# Editing a Minibinder Against a Bacillus Phage Tail Terminator Protein

Target sequence: MDFLERLKEFLESLDTFADHIAVGVLSDGNSIAFRPIPAQPPIKYLDGRKSLSYGFQVLVRHSDQLKAIQTTESISQTLDDLPKGAIKSENNSFAFLFCSISTPTNYVEQDSSGWVYTALFSANLSII

Starting binder sequence: NREALLQAALVRLEDYSDRHPVDFQEGKRELRRVANNPEFMEELERMMEEPGVSMDDVLRQARAYAAAQ

Modelled complex:
């Protein structure tokens, strides 16, 4: 299932201060990253459909605190508003149903490079 | 718990919106508007388990709770 790669590309397509999105941990300076969080096993329906709640966290660091907050909130609203099929598998391994905000924008830390904010999400997928 | 219940309701709402004239994004906003109300969340749990209850019924109840706030 190629959802991680498609999510990375989707986040990189957004009009933010970051051209590239790190996977796992924030890179140096002003940066955005996302990482998977533990997901529940797929649910199998009687008609053979399976659904998966794909959990992930977005992290945003920016030297300007308001920019870190606003970017995290903008990403959150964009993900929350995505229509069915907005993120497409390249190998037909999943269908994107919707994304929801699990944990809204919140403060993580101030480090030497700036202010870090985060939000947590659940992407609900139909898998084959 | 509360987040897991809300996610289950959203999954059911999305599936319902494929076959009925319900706007998923609007319904999601309606549920979220009242998701911090423990009385609604208790009612939601009962409705999700009750046979014959549709997501139209759930959204109607959510609107009723929102109007009372």
């Amino acid at each position: 299932m190629d959802f991680l790669e498609r999510l990375k590309e989707f986040l990189e397509s957004l009009d933010t201060f970051a051209d590239h999105i790190a996977v796992g941990v924030l890179s140096d300076g002003n940066s955005i990253a996302f990482r998977p969080i533990p997901a529940q096993p797929p649910i199998k329906y009687l008609d053979g459909r399976k659904s998966l709640s794909y959990g992930f966290q977005v992290l945003v660091r920016h030297s300007d605190q308001l920019k870190a907050i606003q970017t995290t909130e903008s990403i959150s609203q964009t993900l929350d508003d995505l229509p069915k099929g907005a993120i497409k598998s390249e190998n037909n391994s999943f269908a994107f149903l919707f994304c929801s905000i699990s944990t809204p924008t919140n403060y993580v830390e101030q480090d030497s490079s700036g202010w870090v904010y985060t939000a947590l999400f659940s992407a609900n997928l139909s898998i084959i | 718990n509360r987040e897991a219940l809300l996610q289950a309701a959203l999954v059911r709402l999305e599936d319902y919106s494929d076959r009925h004239p319900v706007d998923f994004q609007e319904g999601k906003r309606e549920l979220r508007r009242v998701a911090n109300n423990p009385e609604f969340m208790e009612e939601l749990e009962r409705m999700m388990e009750e046979p014959g209850v549709s997501m139209d019924d759930v959204l109607r109840q959510a609107r009723a709770y929102a109007a009372a706030q």

The target was a phage tail terminator protein from Bacillus, or possibly one domain of it. The site comprised a strand running from target Leu97 to Ser102, parts of neighbouring strands, and a helix end and loop spanning Asp80 to Lys84.

The 69-residue binder met this surface with two helices. Binder Leu10, Val11 and Glu14 in helix 1 and Phe24 in helix 2 surrounded target Phe98, while nearby polar side chains formed hydrogen bonds and salt bridges.

All structures and binding effects described here were predicted by a model, and none is an experimental finding. Each variant was made by editing the template, meaning the best binder design up to that point.

## 1. p.Val11Ile, p.Phe24Lys and p.Gln25Glu

The predicted effect of p.Val11Ile, p.Phe24Lys and p.Gln25Glu on binding, judged against the starting template, was a large reduction. Binder Val11 and Phe24 had rested on target Phe98, and binder Gln25 had hydrogen-bonded to the backbone of target Leu82. The variant could not be placed reliably on the target, and the loss could not be assigned to any one edit.

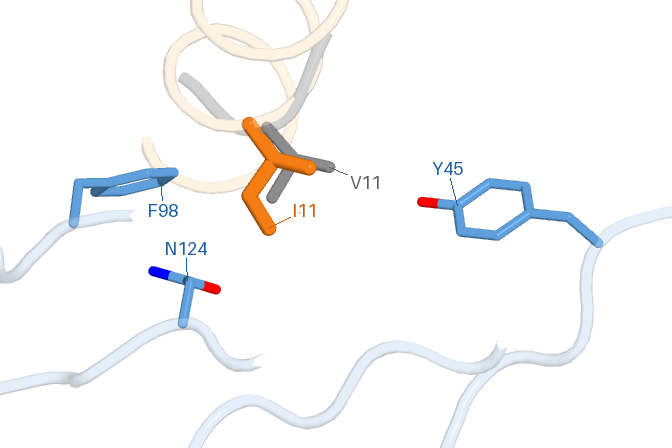
The p.Val11Ile edit, laid onto the template's pose near target Tyr45, Phe98 and Asn124, with the old side chain gray, the new one orange and target residues blue. Each close-up shows one of several predicted models, with close polar atoms joined by dashes; the text goes by what most predictions agree on, which may be fewer bonds.

## 2. p.Phe24Leu

Under p.Phe24Leu, the interface was predicted to become much weaker. The binder's phenylalanine had lain against target Phe98, and with leucine no dependable binding arrangement emerged. Leucine is hydrophobic but smaller and not aromatic, so hydrophobicity alone appeared insufficient here.

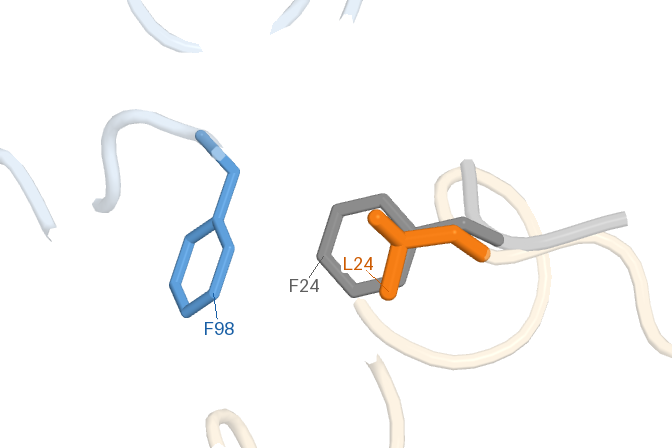
The p.Phe24Leu edit beside target Phe98.

## 3. p.Leu10Tyr, p.Asp18Glu and p.Arg32Gln

According to the model, p.Leu10Tyr, p.Asp18Glu and p.Arg32Gln together likely enhanced binding. Binder Tyr10 kept leucine's contact with target Phe98 and also reached Ser100, while binder Glu18 preserved the salt bridge to target Lys84. Binder position 32, in helix 2, traded a hydrogen bond to the backbone of target Ile101 for one to Asp80. Elsewhere, binder Glu3 settled against target Ser102, and binder Glu14 lost its salt bridge to target Lys84.

Tyrosine's broader coverage of the strand may have helped, although no edit was isolated. All three were carried into the new template.

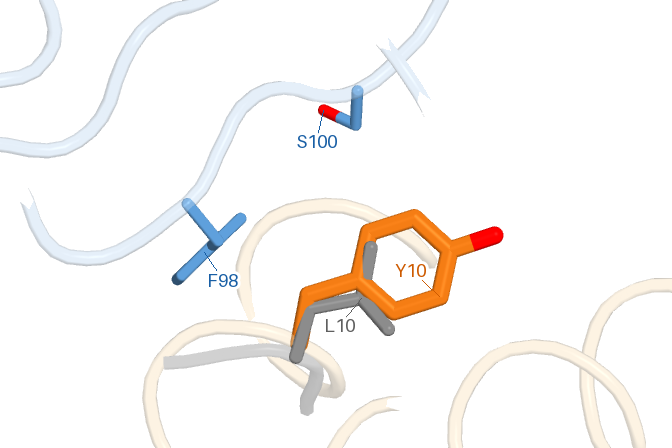
The p.Leu10Tyr edit beside target Phe98 and Ser100.

## 4. p.Phe24Lys

Relative to the template, the computed effect of p.Phe24Lys was a large drop in binding. The ring contact with target Phe98 was removed, and the model found no convincing complex. A flexible, charged side chain was probably a poor partner for that aromatic surface.

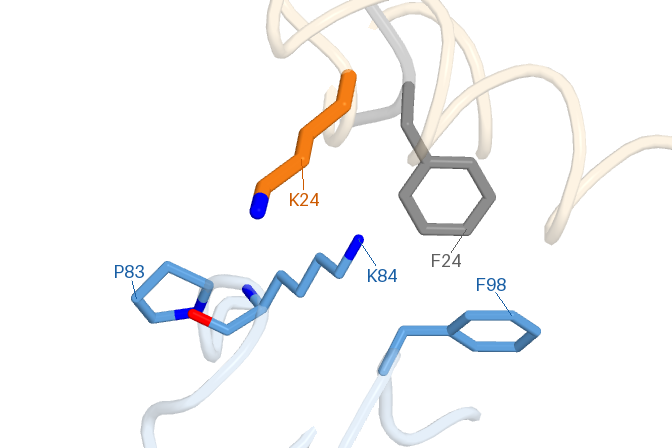
The p.Phe24Lys edit near target Pro83, Lys84 and Phe98.

## 5. p.Tyr10Asn and p.Gln25Ser

With p.Tyr10Asn and p.Gln25Ser, the modelled interface became weaker. Binder Asn10 still met target Phe98 but no longer Ser100. Binder Ser25 lost the hydrogen bond to target Leu82 and only grazed Asp80 and Asp81. The binder shifted, and its Gln7 lost a hydrogen bond to target Ser100. Both replacements were shorter, so lost reach at either position was a plausible cause.

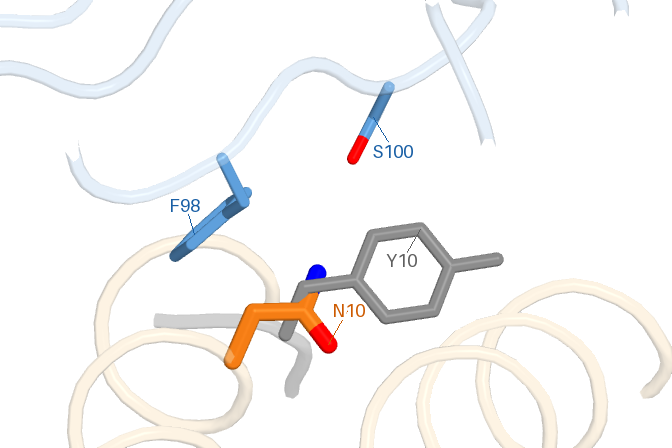
The p.Tyr10Asn edit beside target Phe98 and Ser100.

## 6. p.Phe24Trp and p.Lys28Arg

The model indicated that p.Phe24Trp with p.Lys28Arg likely diminished binding severely. In the template, binder Phe24 touched target Phe98, while binder Lys28 formed a salt bridge with target Asp80 and hydrogen bonds to the backbone of Asp80 and Cys99. The variant had no reliable placement. Two bulkier side chains a turn apart on helix 2 may have crowded the site.

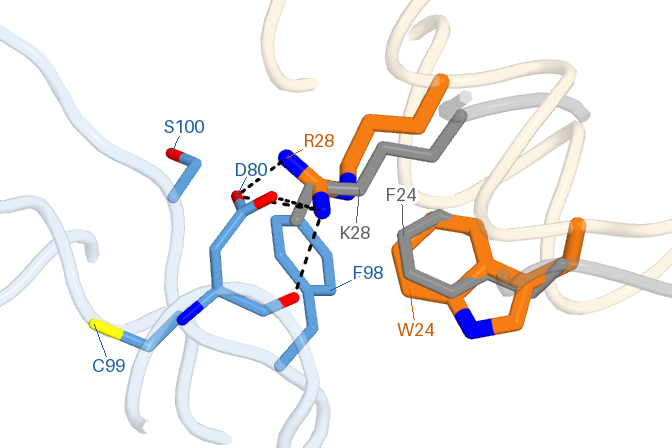
The p.Lys28Arg and p.Phe24Trp edits near target Asp80, Phe98, Cys99 and Ser100.

## 7. p.Gln7Ser and p.Asp15Val

The expected effect of p.Gln7Ser and p.Asp15Val was a large reduction in binding from that of the template. In helix 1, binder Gln7 had hydrogen-bonded to target Ser100, whereas binder Asp15 had only brushed target Arg49. Serine may have been too short to keep the hydrogen bond, but the complex was too uncertain to confirm this or to exclude a role for valine.

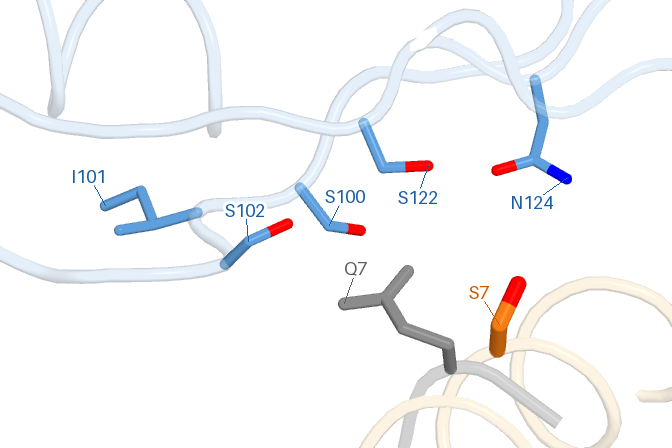
The p.Gln7Ser edit near target Ser100, Ser102, Ser122 and Asn124.

## 8. p.Glu14Leu

Under p.Glu14Leu, the interface was predicted to become stronger. Binder Leu14 lay against target Leu97 and Phe98, as glutamate had. The binder shifted, bringing its Val11 against target Leu46 and Phe98 and its Gln25 against target Asp81, while giving up some packing on target Ser100 and Ser102.

The template's glutamate had been a charge beside two hydrophobic residues, with its salt bridge already gone, and leucine probably suited those neighbours better. This variant became the template.

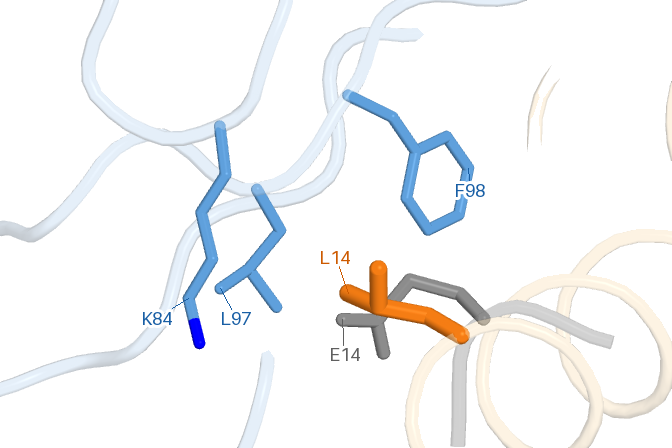
The p.Glu14Leu edit near target Lys84, Leu97 and Phe98.

## 9. p.Gln25Pro

By the model's account, p.Gln25Pro likely diminished binding greatly. Binder Gln25 had touched target Asp81 and hydrogen-bonded to the Leu82 backbone, but the variant gave no trustworthy complex. Proline cannot donate a hydrogen bond, and it may also have distorted helix 2.

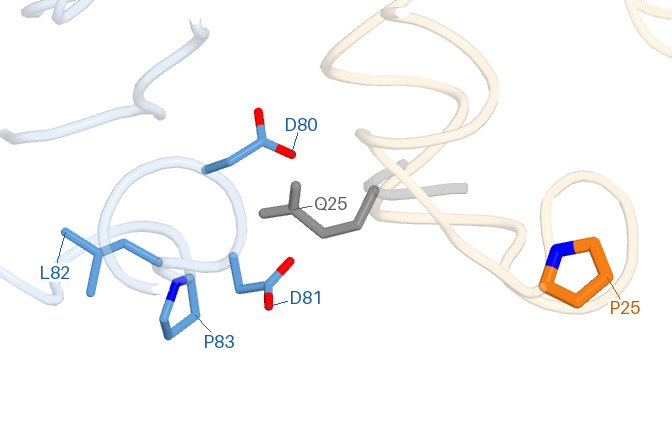
The p.Gln25Pro edit, laid onto the template's pose near target Asp80, Asp81, Leu82 and Pro83.

## 10. p.Gln7Tyr

Judged against the template, the predicted effect of p.Gln7Tyr was a large loss of binding. Glutamine's hydrogen bond to target Ser100 gave way to a bond to Ser102 and packing on Ser122, and binder Leu14 lost contact with target Phe98. The bulky ring found new partners, but apparently at the expense of more useful ones.

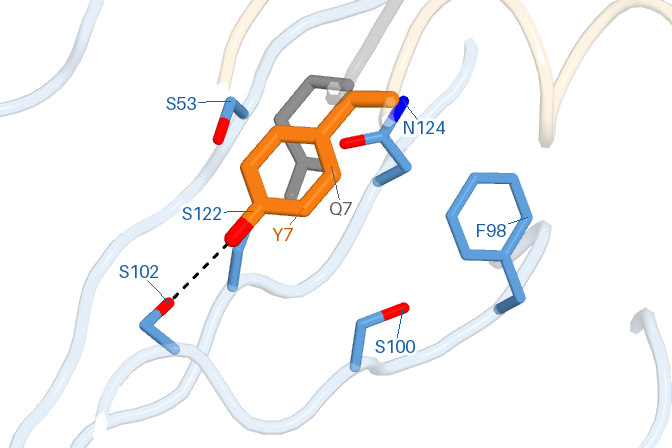
The p.Gln7Tyr edit near target Phe98, Ser100, Ser102 and Ser122.

## 11. p.Gln25Asn

With p.Gln25Asn, the computed interface became weaker. Binder Asn25 still touched target Asp81, but its hydrogen bond went to the backbone of Asp81 instead of Leu82. Binder Val11 also moved from target Leu46 to Tyr45. The amide was retained, which suggested that glutamine's extra methylene positioned it better.

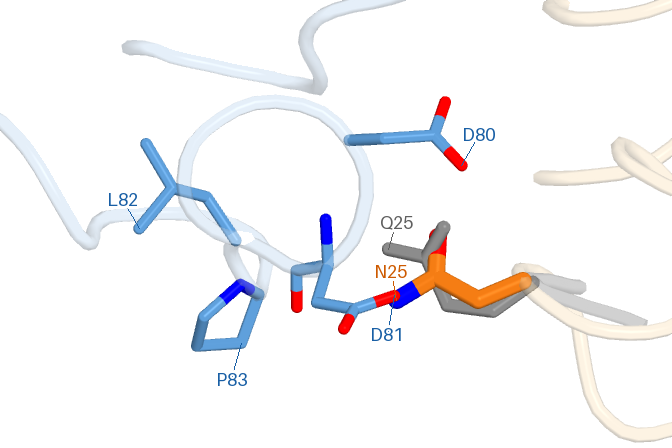
The p.Gln25Asn edit near target Asp80, Asp81, Leu82 and Pro83.

## 12. p.Lys28Arg

The model suggested that p.Lys28Arg alone likely diminished binding. Binder Arg28 kept both interactions with target Asp80 and leaned on Phe98 and Ser100, but lost the bond to the Cys99 backbone. Binder Gln7 and Tyr10 both let go of target Ser100, and new bonds from binder Arg29 and Gln32 evidently did not compensate.

Lysine's compact ammonium group probably bridged the two backbone segments better. The steeper decline in variant 6 hinted that tryptophan had carried its own cost, although the templates differed.

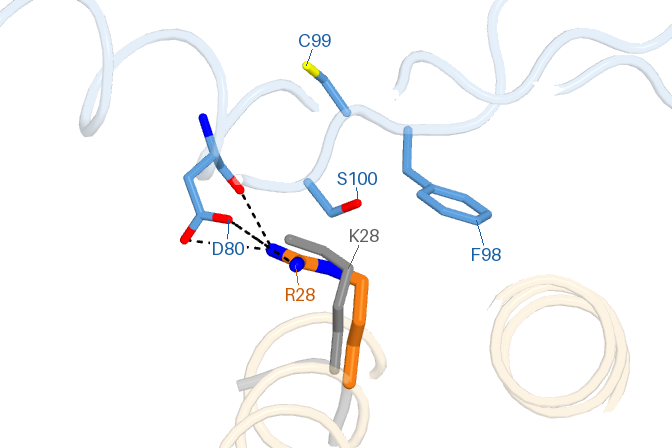
The p.Lys28Arg edit near target Asp80, Phe98, Cys99 and Ser100.

## 13. p.Glu3Arg

The modelled effect of p.Glu3Arg was a reduction in binding compared with the template. Binder Glu3, early in helix 1, had hydrogen-bonded to target Ser102, whereas arginine only skimmed target Gln40 and Thr103. Losing a hydrogen-bond acceptor for the serine was a plausible explanation.

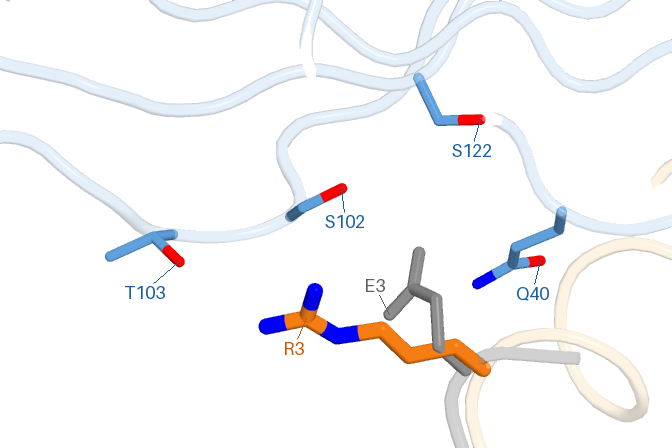
The p.Glu3Arg edit near target Gln40, Ser102, Thr103 and Ser122.

## 14. p.Glu3Asn, p.Gln25Asn and p.Lys28Arg

Under p.Glu3Asn, p.Gln25Asn and p.Lys28Arg, the interface was expected to weaken. Binder Asn3 lacked the bond to target Ser102, and binder Arg28 again missed target Cys99, although binder Asn25 bonded to the backbone of both target Asp81 and Leu82. The edits at positions 25 and 28 had each been unfavourable alone, and this combination did not rescue them.

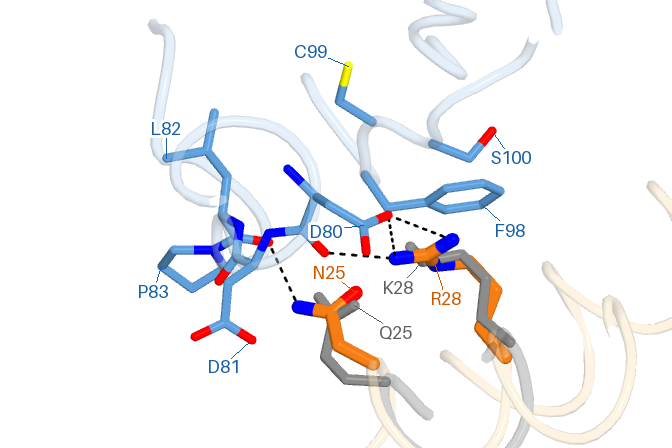
The p.Lys28Arg and p.Gln25Asn edits near target Asp80, Asp81, Leu82, Phe98 and Cys99.

## 15. p.Gln7Met, p.Ala8Asp and p.Phe24Tyr

According to the model, p.Gln7Met, p.Ala8Asp and p.Phe24Tyr likely diminished binding sharply. Binder Gln7 and Phe24 had engaged target Ser100 and Phe98 respectively, while binder Ala8 had no stable partner. The variant could not be positioned with confidence. The lost amide, the added charge or the new ring hydroxyl could each have contributed.

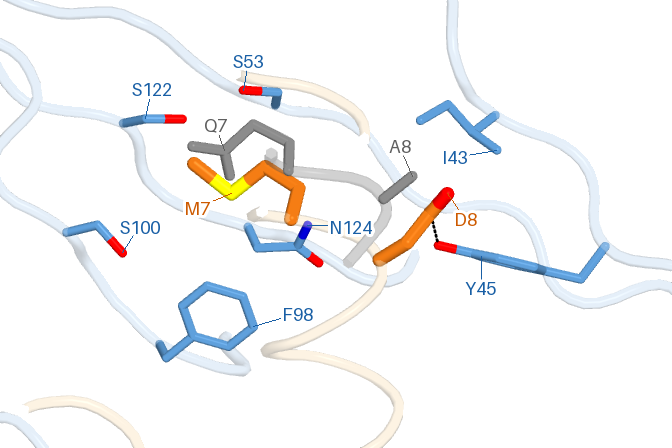
The p.Gln7Met and p.Ala8Asp edits near target Tyr45, Phe98, Ser100 and Asn124.

## 16. p.Asn1Ser

The predicted effect of p.Asn1Ser on binding was roughly neutral. At the binder's amino terminus, both side chains made only glancing contact with target Gln40, so the position probably contributed little. Binder Val11 gained contact with target Tyr45, without evident benefit, and the template was kept.

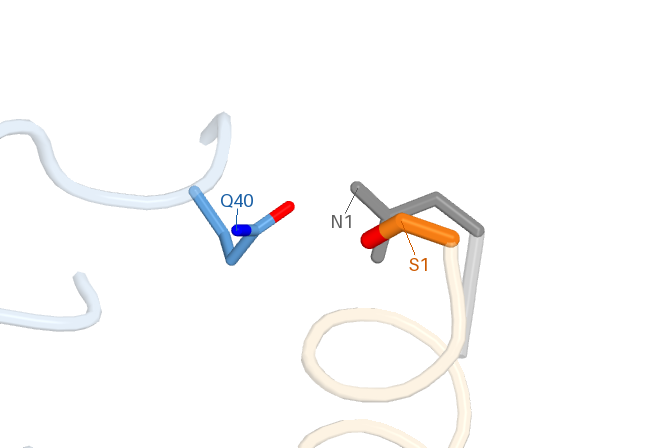
The p.Asn1Ser edit beside target Gln40.

## 17. p.Asn1Tyr, p.Tyr10Met and p.Met48Ile

With p.Asn1Tyr, p.Tyr10Met and p.Met48Ile, the modelled interface became weaker. Binder Met10 retained target Phe98 but not Ser100, and binder Glu3 and Gln7 lost their hydrogen bonds to the strand. Neither binder Tyr1 nor Ile48, in helix 3, held a steady target contact. Position 10 was therefore a reasonable suspect, though indirect effects of the other edits remained possible.

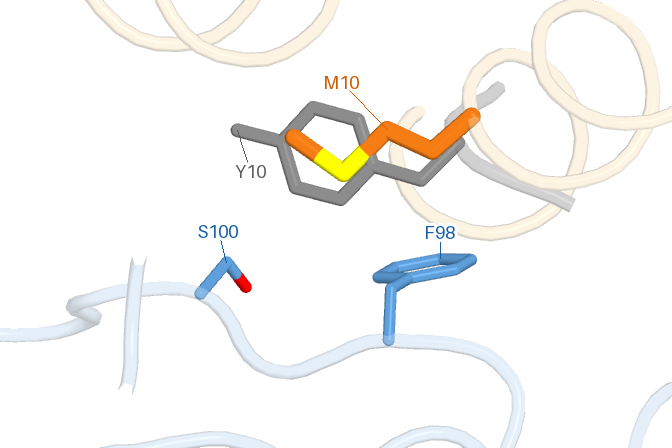
The p.Tyr10Met edit beside target Phe98 and Ser100.

## 18. p.Phe24Val

The model indicated that p.Phe24Val likely diminished binding greatly. Without the binder's ring against target Phe98, there was again no credible complex. Valine is small and favours helices less, so it probably could not fill the space left on helix 2.

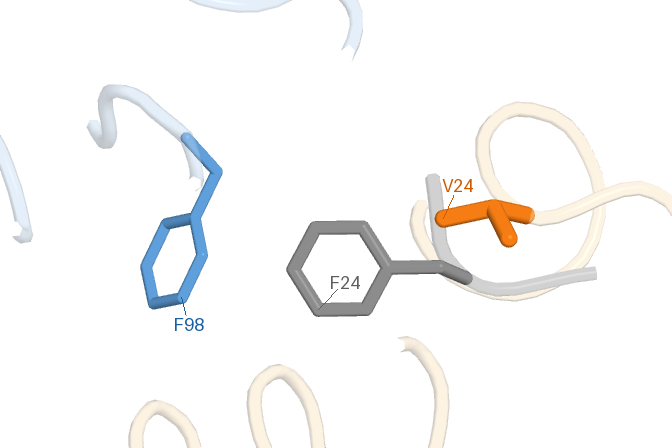
The p.Phe24Val edit beside target Phe98.

## 19. p.Gln32Arg and p.Ala35Lys

Judged against the template, the predicted effect of p.Gln32Arg and p.Ala35Lys was an improvement in binding. Binder Arg32, a return to the starting residue, replaced a hydrogen bond to target Asp80 with a salt bridge and rested against Ile101. In the following loop, binder Lys35 reached the backbone of target Ser102, where alanine had made no lasting contact. Binder Arg29 also gained a salt bridge to target Asp80.

Added positive charge near the acidic patch and longer reach along the strand may both have helped, but neither edit was tested alone. Both were kept.

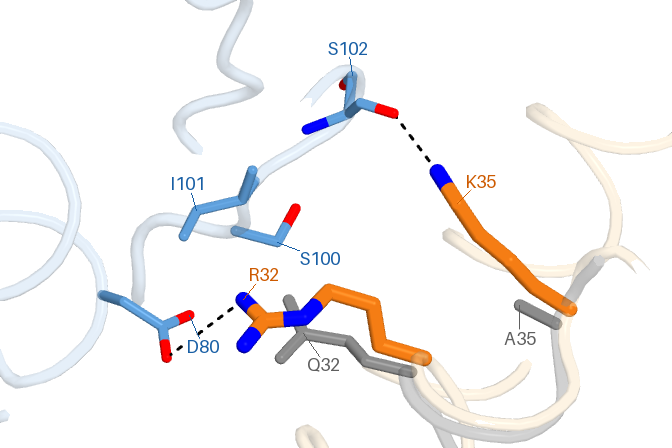
The p.Gln32Arg and p.Ala35Lys edits near target Asp80, Ser100, Ile101 and Ser102.

## What the target asked of a binder

Variant 19 was the best design overall and was predicted to bind far better than the starting sequence. Its net edits were p.Leu10Tyr, p.Glu14Leu, p.Asp18Glu and p.Ala35Lys.

Final binder sequence: NREALLQAAYVRLLDYSERHPVDFQEGKRELRRVKNNPEFMEELERMMEEPGVSMDDVLRQARAYAAAQ

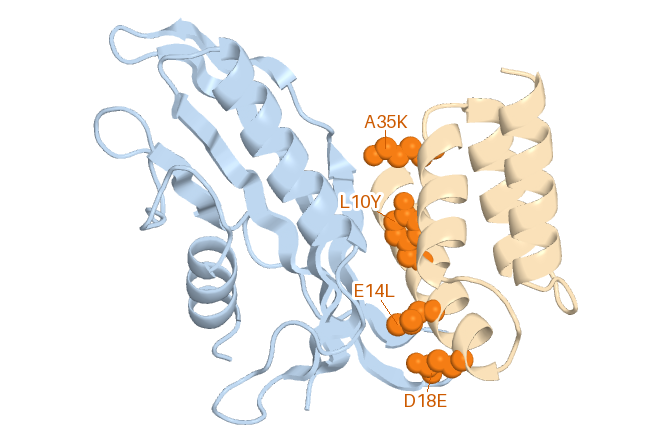
The final complex, with the target pale blue, the binder pale orange and side chains that differ from the start as orange spheres.

The predictions favoured a hydrophobic cluster around target Phe98, built from binder Tyr10, Val11, Leu14 and Phe24. Leucine was preferred to glutamate at position 14, and every variant that replaced Phe24 fared far worse. Tyrosine at position 10 also covered target Ser100, although it was only ever compared alongside other edits.

Around that cluster, the predictions favoured polar side chains of particular lengths: binder Gln7 for target Ser100 and Asn124, binder Gln25 for the target Leu82 backbone, and binder Lys28 between target Asp80 and Cys99. The best design also matched charges, setting binder Glu18 against target Lys84 and binder Arg29 and Arg32 against the target's acidic patch at Asp80 and Asp81, while binder Lys35 bonded to the target Ser102 backbone.

The changes to avoid, by these predictions, were replacing binder Phe24, putting a bulky ring at position 7, shortening Gln25 or changing it to proline, and substituting arginine for Lys28 or Glu3. Even conservative edits were disfavoured where they redirected or removed a hydrogen bond from Gln25 or Lys28 to the target's backbone.